Mutating an antibody Fv against the Rof antiterminator

The target is the Rof transcriptional antiterminator from Gammaproteobacteria: MTDYTPIDCGLHSEYELAIMHGDMLRLEWHDESCQPHIEPVKPLDLQAHNSEEFLLVETREGEKLQIRLDRIVHKETI

The starting Fv, numbered sequentially along each chain, is: VH: QVQLLQSGAELVRPGSSVKISCKASGYDFTSYAIHWVKQRPGQGLEWIGQINPGKGDTHYNGNFRDKATLTADKSSSTAYMHLSSLTSEDSAVYFCARPEPGYIYFLYWGQGTLVTVSA VL: DIQMTQSPASLSVSVGETVTITCRASENIYGFLIWYQQKQGKSPQLLVYAASNLADGVPSRFSGSGSGTQYSLKINSLQSEDFGSYYCQHTVQLPDTFGAGTKLEIK

Structure prediction before any mutation:
């Protein structure tokens, strides 16, 4: 587990817009075990917990995940 | 270890129906979708549809909406595909497959079920 | 629905040759492109995911590339065990359609 690094404000705003518009994202992130994930996801919300920020997403299979923002390595609006 | 074991070959007459099973083992059946794929002899793969065994939600290729019905039985960890109003066009090998979380590709495939529709 | 156009439909080639198979999507699939190999009488097996990532155990003579709507699979120095059929598939959104396949045969 690595210390949290806040993301840039501009990037944070991009997630807010994606949530508001109901966009789908090509999202690449690394989980807590440093395993890479590449999935199309629907961002649902931005959440804060213990001074860390998370993107709540829904996968194609309907699974809801919380992804810590600094673990996201790439996003692209589909 | 993850395994998808399909029911055996079927020889059926036109106009009838058939139900193919896909028994999953080695993982939490309700956590992953089961996809179904058709392969006619000497031809390519055609995606039929998927079912989410946890919620029962389904999604179908439009070409199969009136042909295939997908169901799942959580207690037996078995997915089913029912094919109706069979014609010679339905003669094929049918596969079930499970995606890998994180990457959305079919890592695990059943061995295939041959359906032969013959008068 | 996103249509996948795969070419060529078949190839007759010799061991040691280099082969390129292409797959074109009717719209952007954002690199969600999968390649499978299928031996006769067997289930498909994963070769490449996310356009360019080799699955575990796949020899380095295989490589995937592409972006947007155009993708390719290259096999350098073809081996006898590489003969069979190859399929692309997109997984960006349902339905997850396949290309029509490429049958790779010994010349």
């Amino acid at each position: 587990m690595t210390d949290y690094t806040p993301i840039d404000c501009g990037l944070h705003s991009e997630y807010e817009l994606a949530i508001m518009h109901g966009d789908m994202l090509r999202l690449e992130w690394h989980d807590e075990s440093c395993q890479p994930h590449i999935e199309p996801v629907k961002p649902l919300d931005l959440q804060a917990h213990n001074s860390e920020e998370f993107l709540l997403v829904e996968t194609r299979e309907g699974e809801k995940l919380q992804i810590r923002l600094d673990r996201i390595v790439h996003k692209e609006t589909i | 270890q993850v395994q998808l074991l399909q029911s055996g070959a079927e020889l059926v007459r036109p106009g009838s129906s058939v139900k193919i099973s896909c028994k999953a083992s080695g993982y939490d059946f309700t956590s992953y979708a089961i996809h179904w794929v058709k392969q006619r002899p000497g031809q390519g793969l055609e995606w039929i549809g998927q079912i989410n065994p946890g919620k029962g939600d389904t999604h179908y290729n439009g070409n199969f909406r009136d042909k295939a019905t997908l169901t799942a039985d959580k207690s037996s960890s078995t997915a089913y595909m029912h094919l109706s109003s069979l014609t010679s066009e339905d003669s094929a090998v049918y596969f079930c497959a499970r995606p890998e979380p994180g990457y959305i590709y079919f890592l695990y495939w059943g061995q295939g079920t041959l359906v032969t529709v013959s008068a | 629905d996103i249509q996948m156009t795969q070419s060529p439909a078949s190839l007759s080639v010799s061991v040691g040759e280099t082969v390129t198979i292409t797959c074109r999507a009717s719209e952007n699939i954002y690199g969600f492109l999968i390649w499978y190999q299928q031996k006769q009488g067997k289930s498909p097996q994963l070769l490449v995911y996310a356009a360019s990532n080799l699955a575990d155990g796949v020899p380095s003579r295989f490589s995937g590339s592409g972006s947007g709507t155009q993708y390719s699979l290259k096999i350098n120095s073809l081996q006898s065990e590489d003969f069979g059929s190859y399929y692309c598939q997109h997984t960006v959104q349902l339905p997850d359609t396949f290309g029509a396949g490429t049958k790779l045969e010994i010349k």

All structures and binding outcomes here come from computation, and none has been measured.

Round 1 tries VL Y30H, and predicted binding is essentially unchanged. In CDR-L1, the tyrosine hydrogen-bonds through its backbone to target R26 and lies against E76 and I78. Histidine gives up E76 but keeps the rest, which may be enough. The starting Fv remains the working design.

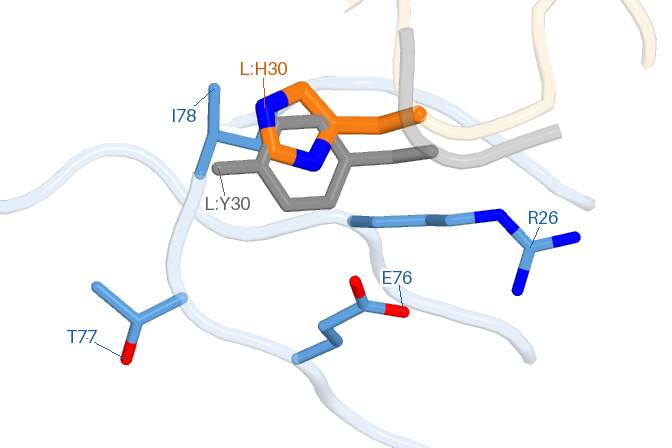
VL Y30H near target R26, E76 and I78, with the old side chain gray, the new one orange and the target blue. Dashes in these pictures mark polar contacts in a single prediction; the text follows the consensus of the predictions, so the two can differ.

Round 2, VL N53R, comes out level in the prediction and is not kept. The CDR-L2 asparagine has no lasting contact, whereas arginine forms a salt bridge with target E28 and rests on I38. The contacts do not explain why this brings no gain.

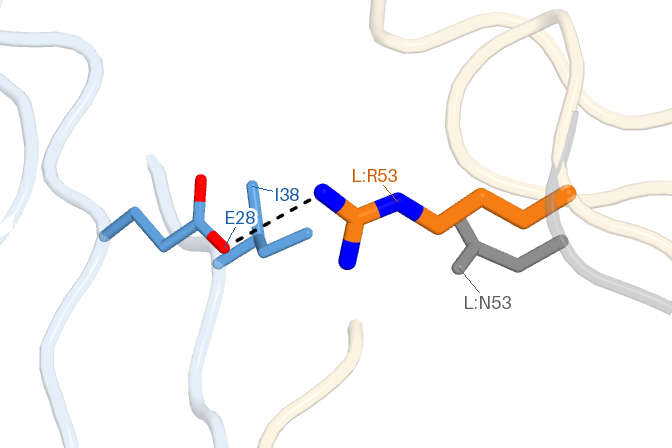
VL N53R with target E28 and I38.

In round 3, VL F32D/Q93W is a far poorer predicted binder and is dropped. VL F32, in CDR-L1, covers target R26, I38, E39 and P40, while VL Q93, in CDR-L3, only grazes R60. The variant cannot be placed reliably. Replacing a broad ring with an acid beside target E39 is a plausible cause, though the bulky tryptophan may contribute.

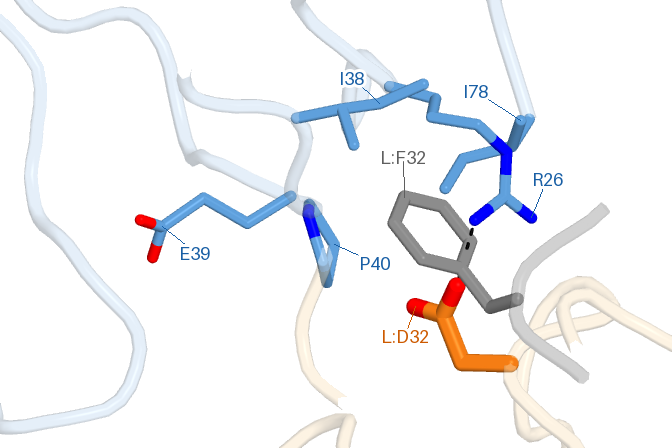
VL F32D with target R26, I38, E39 and P40.

With VH I104D in round 4, computed binding goes down, so isoleucine stays. This CDR-H3 residue sits against target E39 and P40, and the aspartate variant has no dependable pose. A negative charge is probably unwelcome next to a glutamate and a nonpolar proline.

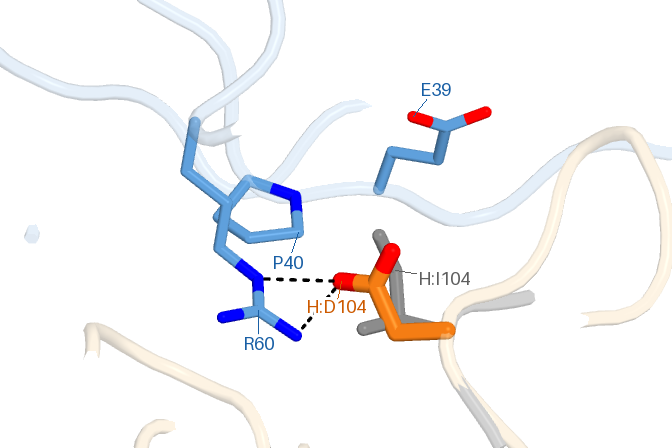
VH I104D with target E39, P40 and R60.

Round 5 tests VH G102Y, which the calculation neither favors nor disfavors. The CDR-H3 glycine makes a backbone-to-backbone hydrogen bond with target I38. Tyrosine instead lies against H37 and bonds to it through the backbone, apparently an even trade. Glycine is retained.

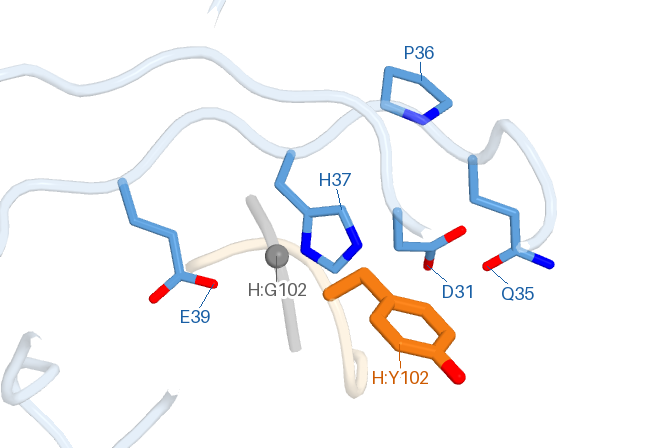
VH G102Y near target P36, H37 and E39.

VL L94G, in round 6, makes little difference to predicted binding and is set aside. Leucine and glycine alike only brush target R60 from CDR-L3, so there seems to be little to lose here.

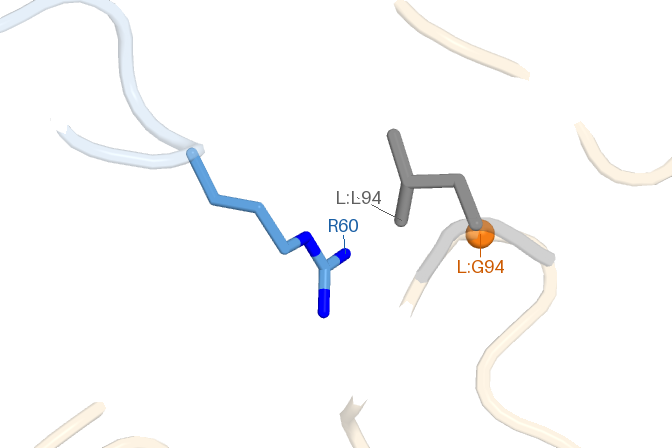
VL L94G beside target R60.

Round 7 brings VH Y103F and a predicted gain. The CDR-H3 tyrosine rests on target P36 and hydrogen-bonds to its backbone. Phenylalanine loses that bond but lies across P36, H37 and I38, suggesting that this strand rewards nonpolar coverage more than a hydroxyl. The variant becomes the working design.

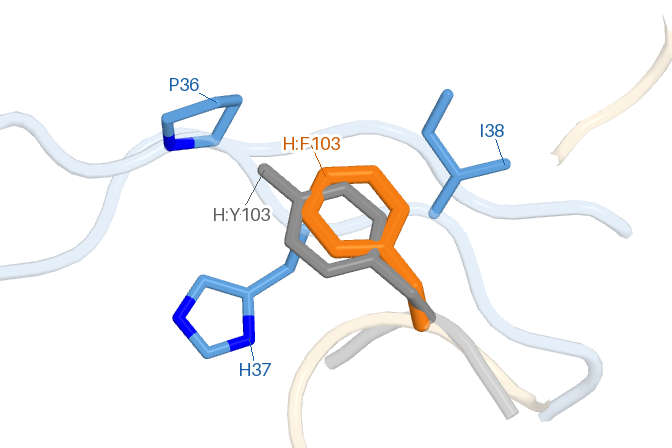
VH Y103F with target P36, H37 and I38.

Round 8 pairs VL Y30T/F32N, for a large predicted loss, and is discarded. The two CDR-L1 rings together span target R26, I38 through P40, E76 and I78. With both replaced by small polar residues, no convincing pose emerges. Lost packing is the likely reason, but it cannot be divided between the positions.

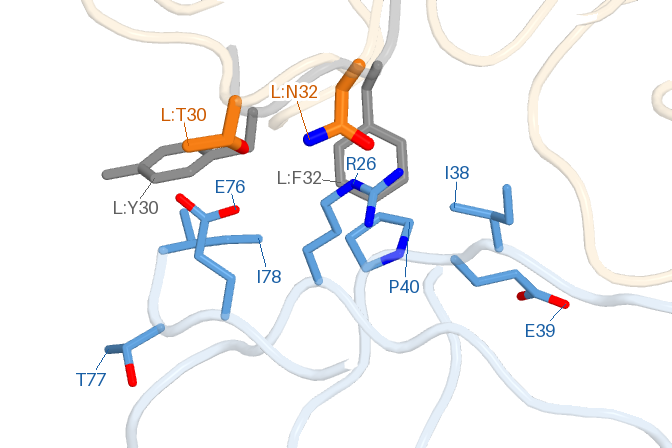
VL F32N and Y30T, laid onto the earlier design's pose, with target R26, I38, P40, E76 and I78.

In round 9, VH I104T with VL N53R comes out ahead in the prediction. Threonine keeps the contacts that isoleucine now has with target P40 and R60, and arginine again reaches E28 and I38. Elsewhere, VH H35 gains a hydrogen bond to target E61, and VL T91 loses its backbone bond to R60. VL N53R alone was neutral on the starting design, but threonine is untested alone, so the credit stays with the pair. Both are carried forward.

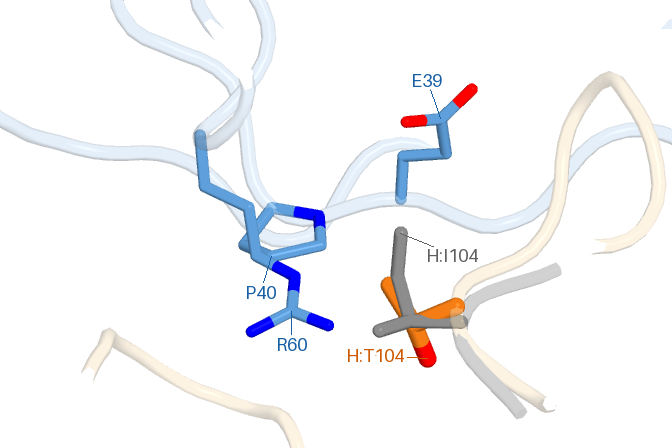
VH I104T with target E39, P40 and R60.

Round 10 combines VH A33T/P99Q with VL Y30F/V92S and is disfavored by the calculation. Both new VH residues press on target E61, previously only grazed from these positions, and the glutamine hydrogen-bonds to it. However, VH H35 and N52 lose their bonds to that residue. VL F30 keeps target R26 and I78 but not E76, VL S92 gives up valine's contact with I78, and VL T91 regains its bond to R60. The new contacts may displace more useful ones, though no mutation is isolated. None is kept.

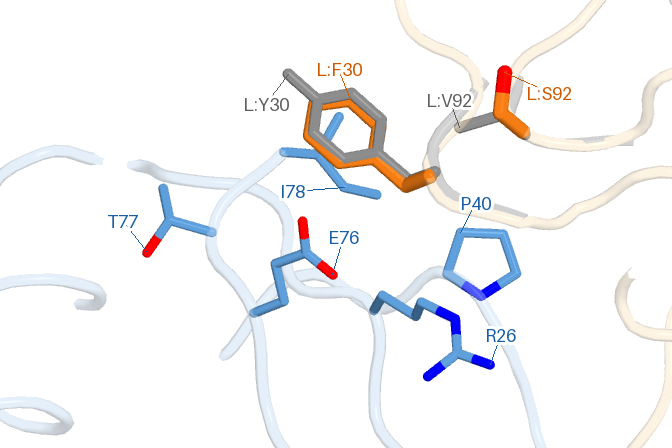
VL Y30F and V92S with target R26, P40, E76 and I78.

Round 11 makes VH P101K, a far better predicted binder. Where the CDR-H3 proline only skims target H37, lysine lies against it, and VH T104 gains a backbone hydrogen bond to target R60. These changes seem modest for so large an effect. Positive charge may suit this acidic target, or removing proline may let the loop settle differently. The lysine joins the working design.

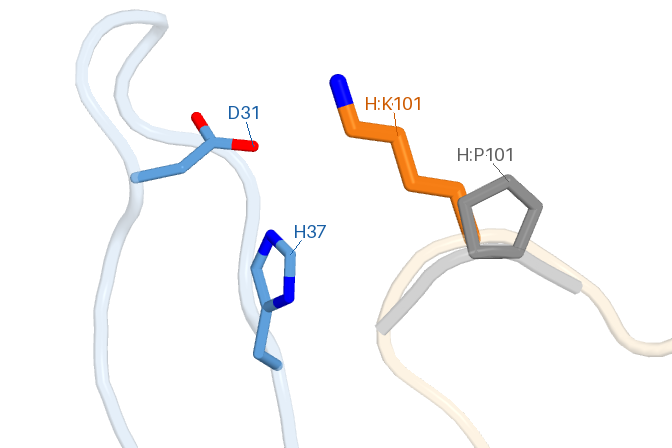
VH P101K with target D31 and H37.

Computed binding falls in round 12, with VH A33I/N52H and VL F32L/D96Q. VH I33 and H52 add contacts around target E61, but VH H35 and Q50 lose theirs, and VH K101 leaves target H37. VL L32 keeps target R26 and P40 without reaching I38 or E39, and VL Q96 reduces the salt bridge with R60 to a hydrogen bond. New contacts from VH T104 and VL V92 apparently fail to compensate. Any of these mutations could be responsible, and all are dropped.

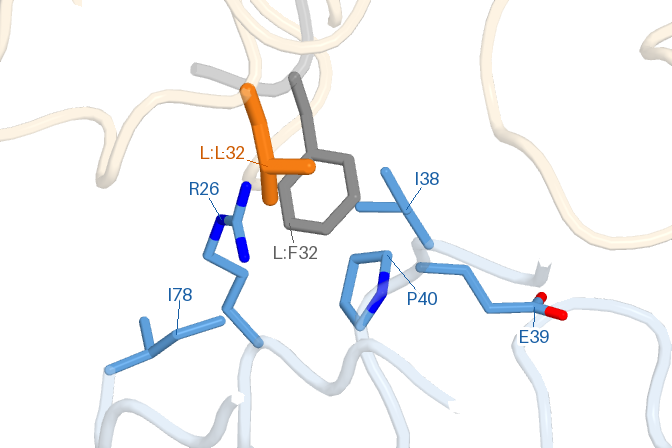
VL F32L with target R26, I38, E39 and P40.

Round 13, VL G31D, leaves the prediction about where it was and is not adopted. The CDR-L1 glycine has no consistent contact, and aspartate only skims target R26, forming no salt bridge despite the opposite charges.

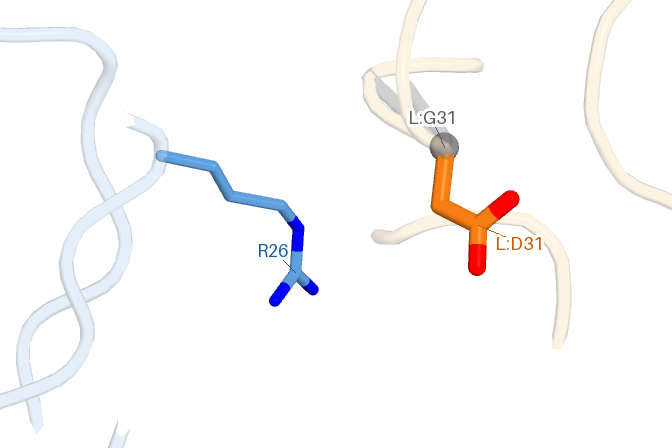
VL G31D beside target R26.

In round 14, VH G102A/F103Y with VL F32Y/T91K comes out far behind in the prediction and is rejected. The original residues hold target P36, R26 and I38 through P40, and VL T91 bonds to R60. The variant has no trustworthy pose. VH Y103 reverses an earlier gain, a hydroxyl at VL 32 may not fit, and VL K91 could repel target R60, but these explanations cannot be separated.

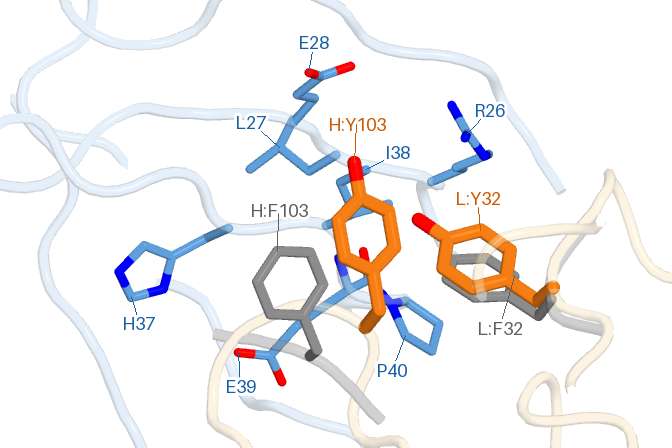
VL F32Y and VH F103Y, laid onto the earlier design's pose, with target R26, H37, I38 and P40.

Round 15 tries VL Y30H/G31D/Q93K/L94F, and computed binding goes up. Histidine keeps tyrosine's contacts with target R26 and I78, and now also rests on E76 and hydrogen-bonds to it. VL D31 only grazes target R26, VL K93 stays as marginal to R60 as glutamine was, and VL F94 takes over leucine's packing there. VH Q50 loses target E61, and VH T104 loses R60. The bond to E76 may help, but VL Y30H and G31D were each neutral alone, so the gain belongs to the set. All four are kept.

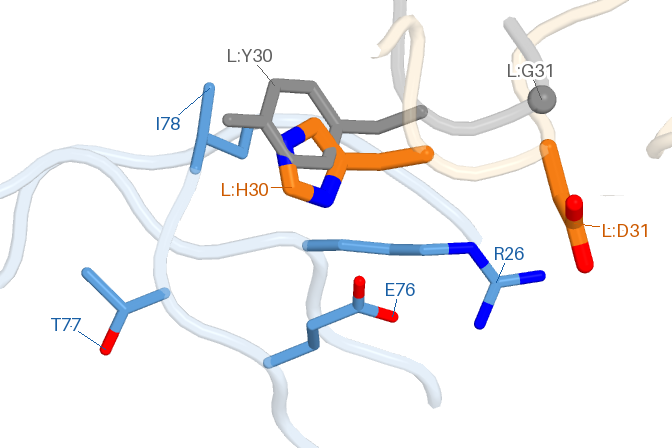
VL Y30H and G31D with target R26, E76 and I78.

This is the best design overall, carrying VH P101K/Y103F/I104T and VL Y30H/G31D/N53R/Q93K/L94F. It is a far better predicted binder than the start, with a confidently modelled interface: VH: QVQLLQSGAELVRPGSSVKISCKASGYDFTSYAIHWVKQRPGQGLEWIGQINPGKGDTHYNGNFRDKATLTADKSSSTAYMHLSSLTSEDSAVYFCARPEKGFTYFLYWGQGTLVTVSA VL: DIQMTQSPASLSVSVGETVTITCRASENIHDFLIWYQQKQGKSPQLLVYAASRLADGVPSRFSGSGSGTQYSLKINSLQSEDFGSYYCQHTVKFPDTFGAGTKLEIK

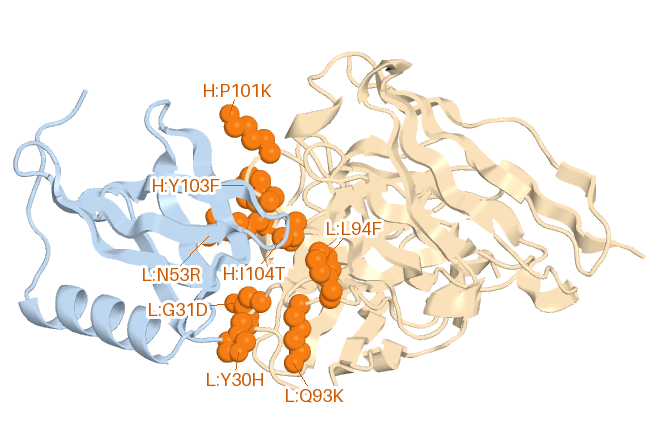
The final complex, with the target pale blue, the binder pale orange and changed side chains as orange spheres.

The predictions favor aromatic coverage of the target's P36 to P40 strand, from phenylalanines at VH 103 and VL 32. Every variant replacing VL F32 loses ground, though always alongside other mutations. Lysine at VH 101 gives the largest predicted gain, for reasons the contacts leave open. VH G102 bonds to the backbone of target I38, although tyrosine is tolerated, and VH 104 suits an uncharged isoleucine or threonine against target P40.

Around this core, the favored design meets target R60 with the acid at VL 96 and the backbone of VL T91, and target E61 with hydrogen bonds from VH H35 and N52. Target I78 takes a ring at VL 30 and valine at VL 92. Arginine at VL 53 pairs with target E28, but lies near the like-charged R26 and shows no benefit alone. The calculations argue against an acid at VH 104 and, less directly, against stripping the CDR-L1 rings or crowding target E61 at the expense of its existing hydrogen bonds.